Our target is a DUF960 domain-containing protein from Bacillota, and the sequence we use may be just one domain of it.

Target sequence: MFQNKGQRYVTKGVMDSLSVELQALCWNLIDQNVQKQLPLDYLQIFEFSTEKGNQKLVHRQEEPEERKEYLISPKLRLKSVSQKIWAIDSGEYQTMLLPGEY

Starting minibinder, 73 residues long: SLEEFLEFFRRLNVSLVFLESTGGFLFAVDETDIKDEEEAERRLREADEYLEKHPEMPPLMRLDGGGFLISPN

Backbone model:
Amino acid sequence: MFQNKGQRYVTKGVMDSLSVELQALCWNLIDQNVQKQLPLDYLQIFEFSTEKGNQKLVHRQEEPEERKEYLISPKLRLKSVSQKIWAIDSGEYQTMLLPGEY
Amino acid sequence: SLEEFLEFFRRLNVSLVFLESTGGFLFAVDETDIKDEEEAERRLREADEYLEKHPEMPPLMRLDGGGFLISPN
Repeated sequence: MFQNKGQRYVTKGVMDSLSVELQALCWNLIDQNVQKQLPLDYLQIFEFSTEKGNQKLVHRQEEPEERKEYLISPKLRLKSVSQKIWAIDSGEYQTMLLPGEY
Repeated sequence: SLEEFLEFFRRLNVSLVFLESTGGFLFAVDETDIKDEEEAERRLREADEYLEKHPEMPPLMRLDGGGFLISPN
């Protein structure tokens, strides 16, 4: 899953909702797990939230069930986001999208 | 050196994303098993202070597409 990095797409909905830096972080978190040869679900779930003025991210998958929590501190004064993002491996290509776009 | 720069972030368990095209940085601390919220914030401050001491390093780490990631995992 997610090994073919040459065919990655991002929807307009994601482009409008999530900065390119946070998009890059999501892809890189997936790529770290690929490099570690961890079993990956075809659906990777990213949940951005704000807690006490801090940007938080939950990266999870359902099968096998895994969950990681991150505290994020951008160097630029970017606005905090509360947004759910999916990345889906469709075999020949991978897409980052909003859940409502599925 | 570049190797020492990369190892600093690996030891600190902080991911750094730099995109040359935007000039943007962000840090991400895996806090899944950290119960003390101040510890995660302390690691972010250490990462920020280290980067400020080494402003030459991101330009030396140029990649096609203008970015890199340092991952402790």

The site has two parts. One is a helical face carrying the target's Glu21, Leu25, Leu29 and Gln32. The other is a strand running from Arg67 to Ile72, with Lys56 nearby and Ser73 and Lys75 in the loop beyond. The binder pairs its second strand with that target strand, backbone to backbone, while its first strand and second helix make contacts on either side.

Every structure and outcome here is computed from a predicted model of the interface, and none is measured. Each trial mutates the best design so far, the incumbent, and is compared with it.

## Trial 1: S15V

We begin with S15V, which ranks better and becomes the incumbent. Ser15, on the binder's first strand, only grazes the target's Gln32, whereas valine also brushes Leu25 and Leu29. These contacts are light, but a nonpolar side chain that favors strands plausibly suits this leucine patch better than a hydroxyl does.

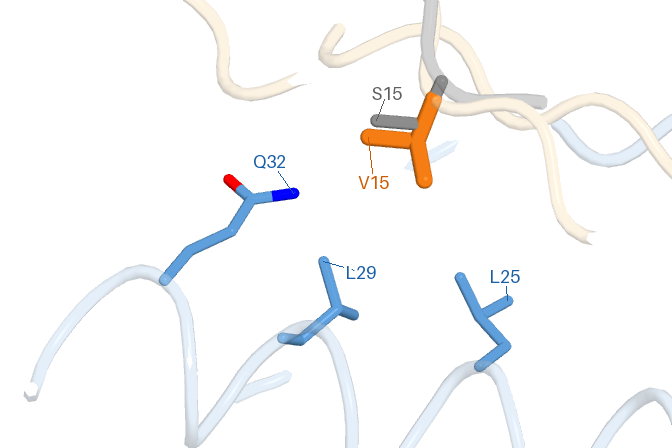
S15V beside the target's Leu25, Leu29 and Gln32, with the old side chain gray, the new one orange and target residues blue. Here and below, any dashes link polar atoms that lie close in one sampled model; the description keeps to bonds found in a majority of the models.

## Trial 2: R45E + G67D

With R45E + G67D, the design is expected to be a stronger binder, and both mutations carry forward. Neither position 45, in the binder's second helix, nor position 67, in a loop, holds a lasting contact with the target before or after. The contacts offer no clear explanation, and we cannot credit either mutation alone.

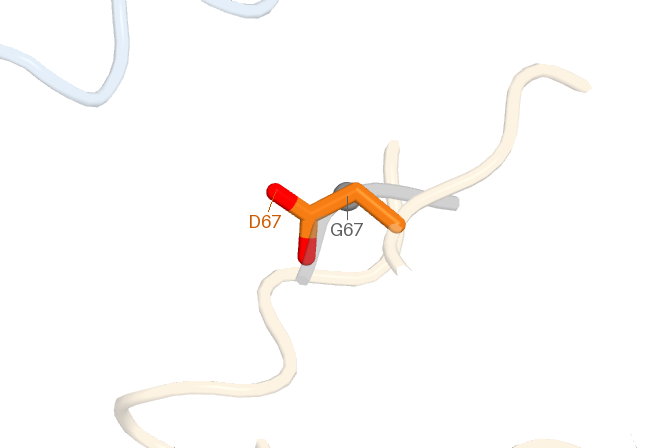
G67D, with no target residue near enough to draw.

## Trial 3: D30I

D30I is predicted to be strongly deleterious. Asp30, on the binder's second strand, forms a salt bridge with the target's Lys68 and rests against Tyr70. Isoleucine gives up both and shows a backbone hydrogen bond to Leu71 instead. Losing the charge that complements the lysine is the likely cost.

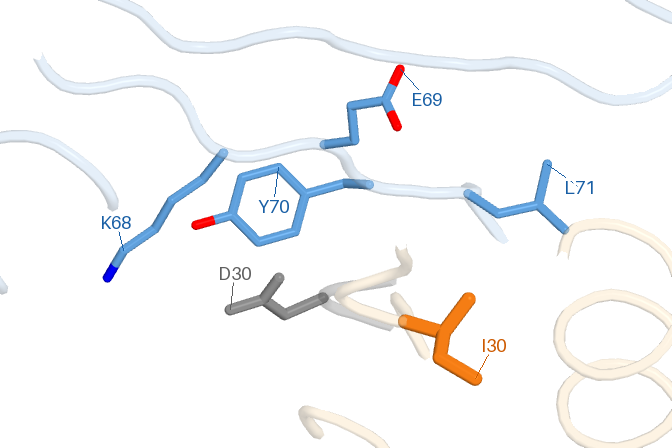
D30I with the target's Lys68, Glu69, Tyr70 and Leu71.

## Trial 4: E31H + A40M

The pair E31H + A40M ranks far worse. In the loop after the binder's second strand, histidine keeps Glu31's backbone hydrogen bond to the target's Glu69 but loses its salt bridge to Lys56. At helix position 40, methionine merely skims the target's Leu71, as alanine does. The salt bridge is a suspect, though the two effects are not separated.

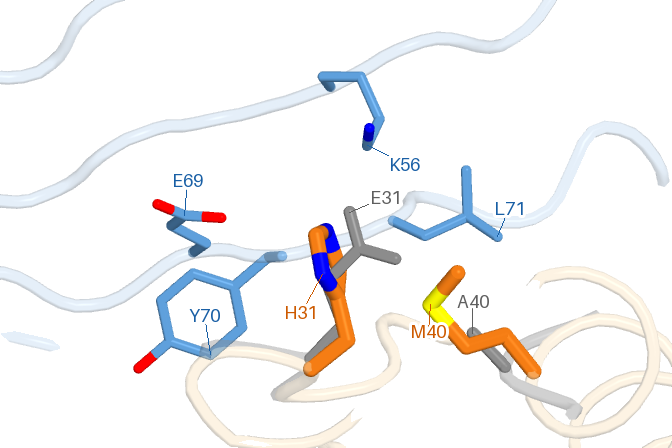
E31H + A40M near the target's Lys56, Glu69, Tyr70 and Leu71.

## Trial 5: A28L + T32S

A much weaker binder is expected from A28L + T32S. Ala28, on the binder's second strand, sits against the target's Tyr70 and Ile72, and leucine reaches Leu25 as well. In the binder's loop, Ser32 still bonds to the backbone of the target's Glu69, but Thr32's backbone-to-backbone link is gone. The binder's Val15, Val17 and Val29 also lose packing, which suggests a disturbed fit.

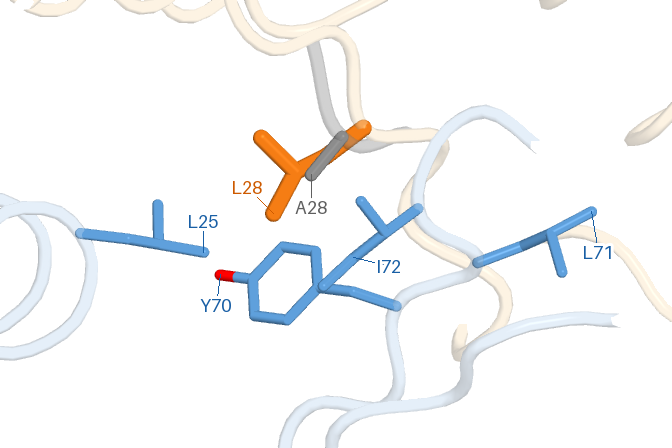
A28L among the target's Leu25, Tyr70, Leu71 and Ile72.

## Trial 6: D48K

Reversing a charge with D48K ranks worse. Asp48, in the binder's second helix, lies against the target's Lys75 and forms a salt bridge with it. The new lysine finds no stable partner on the target, perhaps because the two positive side chains repel each other.

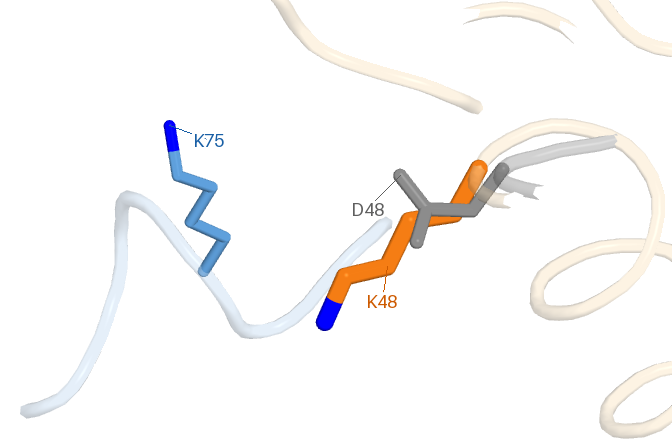
D48K and the target's Lys75.

## Trial 7: F27L

F27L is predicted to be beneficial, giving us a new incumbent. This second-strand position keeps its backbone hydrogen bond to the target's Ser73 but no longer packs against it. Elsewhere, the binder's Val15, Val17 and Leu26 gain contacts with the target's Tyr70, Ala24 and Glu21, respectively, although Asp48 loses its salt bridge. Removing the ring may let the binder's sheet settle more comfortably.

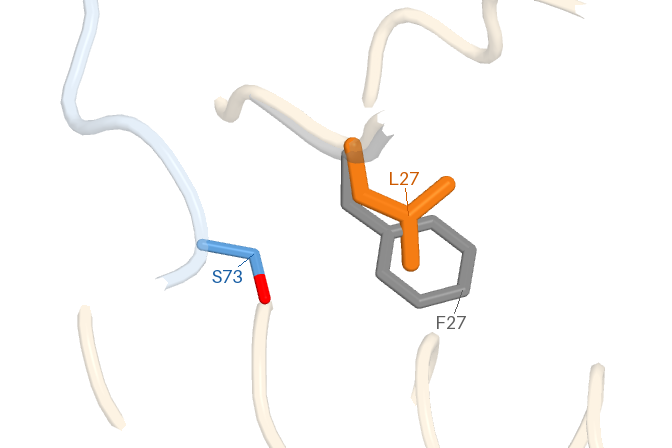
F27L beside the target's Ser73.

## Trial 8: A28T + L44K

Next comes A28T + L44K, which ranks far worse. In the incumbent, Ala28 nestles among the target's Leu25, Tyr70 and Ile72, while Leu44, on the binder's second helix, covers Leu71 and Ser73. The variant cannot be placed on the target with confidence, so we have no new contacts to read. Adding polarity to these largely nonpolar contacts could be harmful at either position.

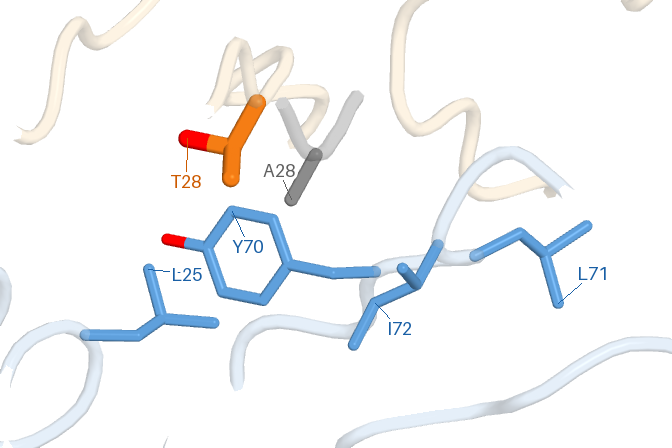
A28T with the target's Leu25, Tyr70, Leu71 and Ile72.

## Trial 9: E37P + A40R

Together, E37P + A40R are predicted to be highly deleterious. Both lie in the binder's second helix. Proline removes Glu37's salt bridge to the target's Lys56, and arginine, replacing an alanine that skims Leu71, brings a positive charge near that same lysine. Trading attraction for repulsion probably hurts, but we cannot divide the blame.

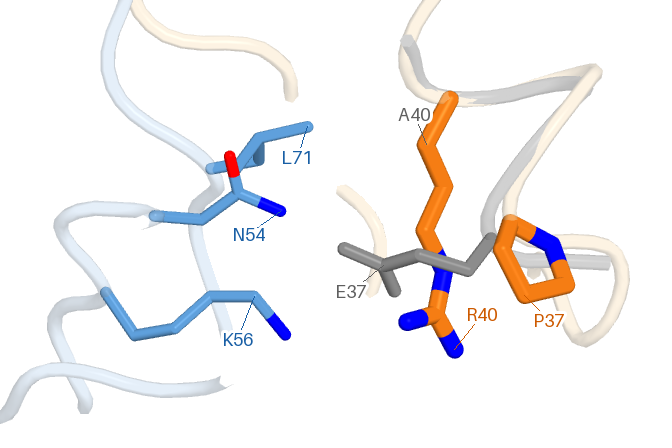
E37P + A40R near the target's Asn54, Lys56 and Leu71.

## Trial 10: L27Y

The L27Y variant is expected to be a weaker binder. Tyrosine retains the backbone bond to the target's Ser73, adds another hydrogen bond to it, and leans on Ser73 and Lys75. Meanwhile, the binder's Asp48 loses its own bond to Ser73. Since phenylalanine also trails leucine, an aromatic ring seems to suit this spot poorly, despite the extra contacts.

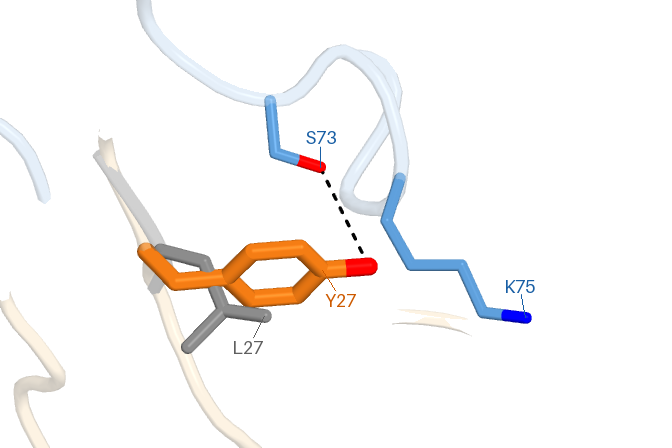
L27Y beside the target's Ser73 and Lys75.

## Trial 11: L19Y

On the binder's first strand, L19Y ranks worse. Leu19 rests on the target's Glu21, and tyrosine additionally bonds to that residue's backbone and reaches Leu76. However, the binder's Val17 loses touch with the target's Ala24 and Asn28, and its Leu26 with Glu21. The larger ring may gain contacts at its neighbors' expense.

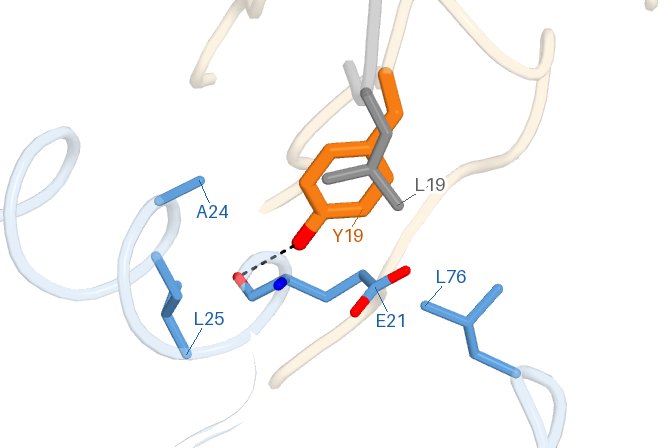
L19Y with the target's Glu21, Ala24, Leu25 and Leu76.

## Trial 12: A28Y

A28Y is predicted to be severely deleterious. Tyrosine keeps alanine's partners on the target, Leu25, Tyr70 and Ile72, extends to Leu29 and hydrogen-bonds to Gln32. Yet the binder's Val15 and Val17 both lose packing. Here position 28 changes alone, and the likely lesson is that a bulky side chain wedges the neighboring strand away from the target.

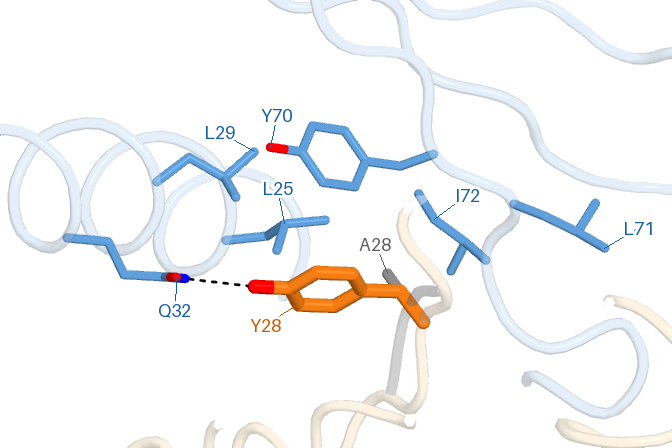
A28Y among the target's Leu25, Leu29, Gln32, Tyr70 and Ile72.

## Trial 13: A28L + E31T

With A28L + E31T, we expect a much weaker binder. Leu28 touches the same target residues as alanine, while the binder's Val15 and Val17 again lose contacts. Thr31 preserves the backbone pairing with the target's Glu69 but has no salt bridge to Lys56. Crowding and the missing charge could both contribute.

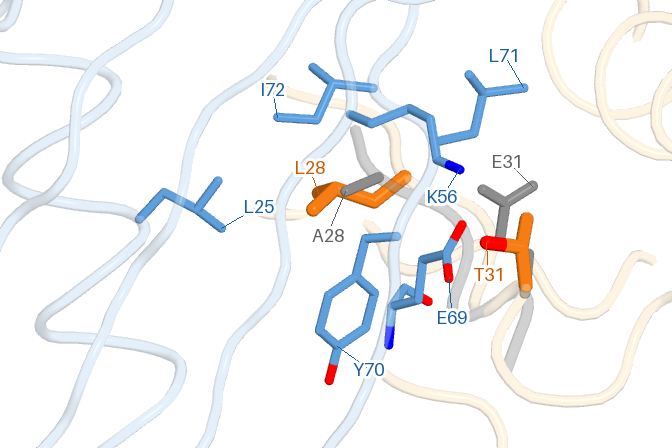
A28L + E31T with the target's Leu25, Lys56, Glu69, Tyr70 and Ile72.

## Trial 14: V29M + D48W

The combination V29M + D48W ranks far worse. On the binder's second strand, methionine keeps Val29's backbone bond to the target's Leu71 but loses the packing against it. Trp48 contacts the target's Ser73 and Lys75, as aspartate does, but offers the lysine no negative charge. Either change might account for the drop.

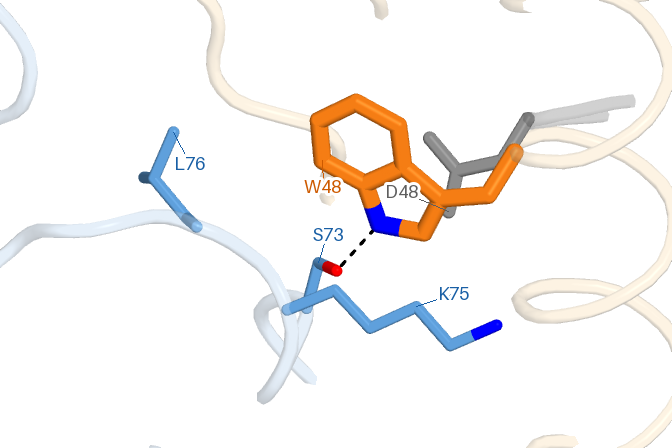
D48W near the target's Ser73, Lys75 and Leu76.

## Trial 15: L27A

L27A is predicted to be neutral, so the incumbent keeps its leucine. Alanine makes the same backbone hydrogen bond to the target's Ser73. This position apparently contributes mainly through its backbone, which would explain why a methyl group is enough.

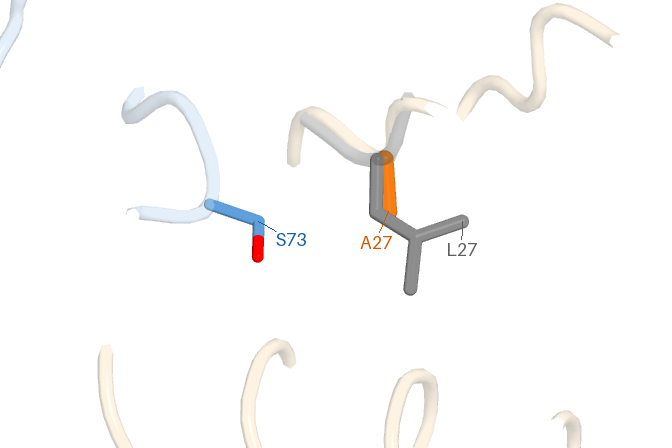
L27A beside the target's Ser73.

## Trial 16: V29I

V29I ranks about level with the incumbent and is not carried forward. Both residues pair with the backbone of the target's Leu71 and pack against that leucine. Isoleucine shares valine's branching close to the backbone, which probably preserves the fit.

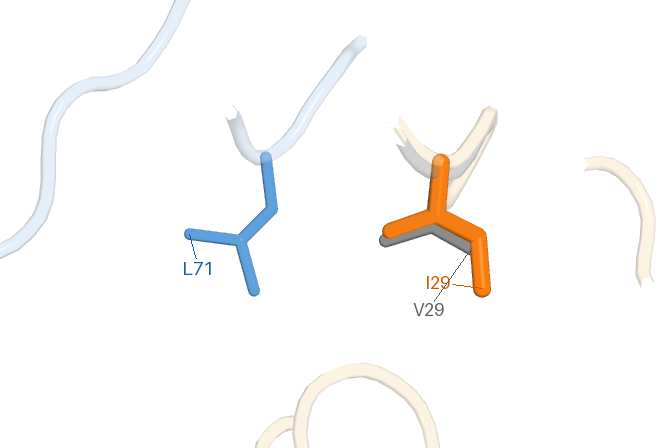
V29I against the target's Leu71.

## Trial 17: T32S

On its own, T32S is expected to give a weaker binder. Serine and threonine both hydrogen-bond to the backbone of the target's Glu69, so the contacts do not explain the loss. It is smaller than in trial 5, hinting that A28L adds harm there, although the incumbents differ.

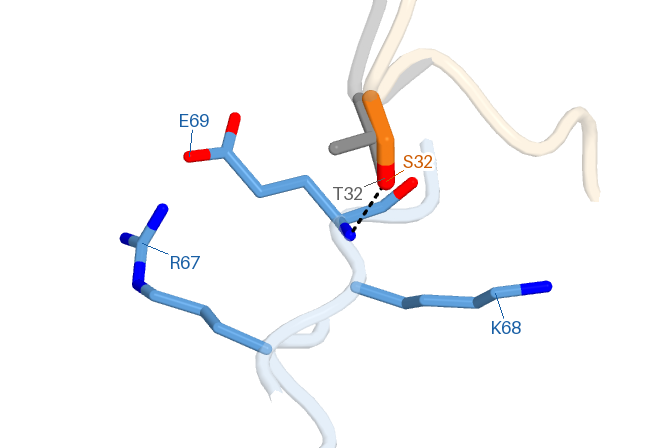
T32S near the target's Arg67, Lys68 and Glu69.

## Trial 18: P72Q

For P72Q, near the binder's C-terminus, the predicted effect is neutral, and proline stays. Pro72 makes only glancing contact with the target's Lys36, and glutamine is just as loosely engaged with Gln32. The position appears peripheral to the interface.

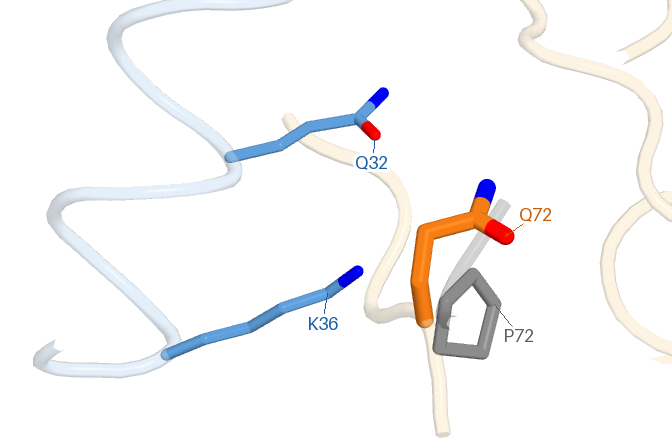
P72Q with the target's Gln32 and Lys36.

## Trial 19: E31L

E31L ranks worse. Leucine keeps the backbone bond to the target's Glu69, packs along that strand and removes a close approach between negative charges. But the salt bridge to the target's Lys56 disappears, as does the bond from the binder's Thr32 to Glu69. Histidine and threonine also forfeit that bridge, suggesting that glutamate's charge is worth the nearby repulsion.

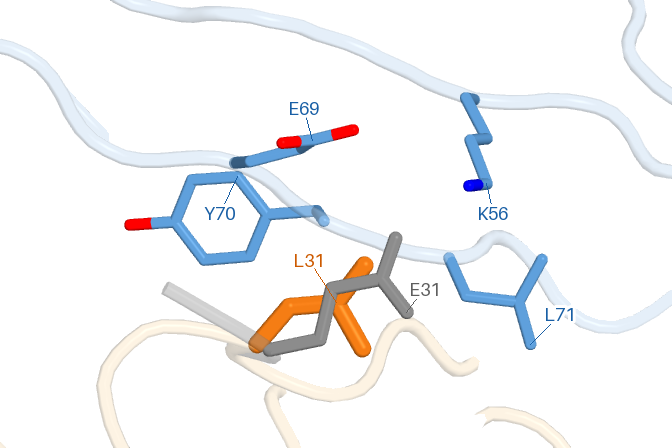
E31L beside the target's Lys56, Glu69, Tyr70 and Leu71.

## The overall picture

The best design is the incumbent from trial 7, carrying S15V + F27L + R45E + G67D. It ranks far better than the start, and its interface is predicted with confidence.

Final sequence: SLEEFLEFFRRLNVVLVFLESTGGFLLAVDETDIKDEEEAERRLEEADEYLEKHPEMPPLMRLDGGDFLISPN

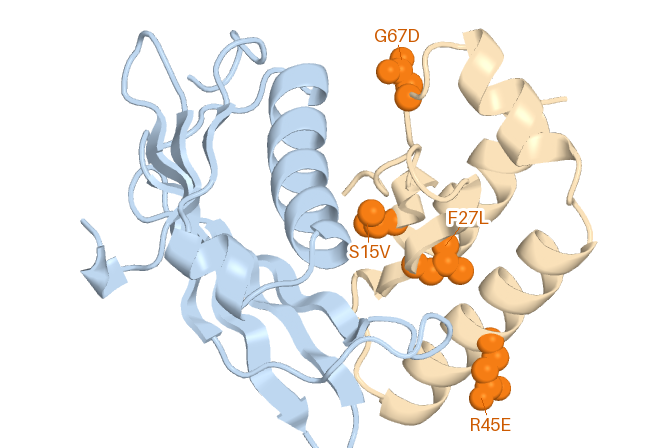
The whole final complex, with the target pale blue, the binder pale orange and side chains that differ from the start as orange spheres.

So what does this target want? The predictions favor a binder whose positions 27, 29 and 31 pair with the backbone of the target's Ser73, Leu71 and Glu69. Along that stretch, they prefer leucine or alanine to an aromatic ring at 27, accept valine or isoleucine at 29, and prefer threonine to serine at 32.

Facing the target's helix, they favor modest nonpolar side chains on the binder: Val15, Leu19 and especially the small Ala28. The binder's Val17, Leu26 and Leu44 supply further packing, though none is tested alone.

Facing the target's lysines, they favor acidic binder residues: Asp30 for Lys68, Glu31 and probably Glu37 for Lys56, and Asp48 near Lys75. The predictions argue against removing or reversing those charges, and against putting aromatic rings at binder positions 19, 27 or 28, even when the rings add contacts of their own.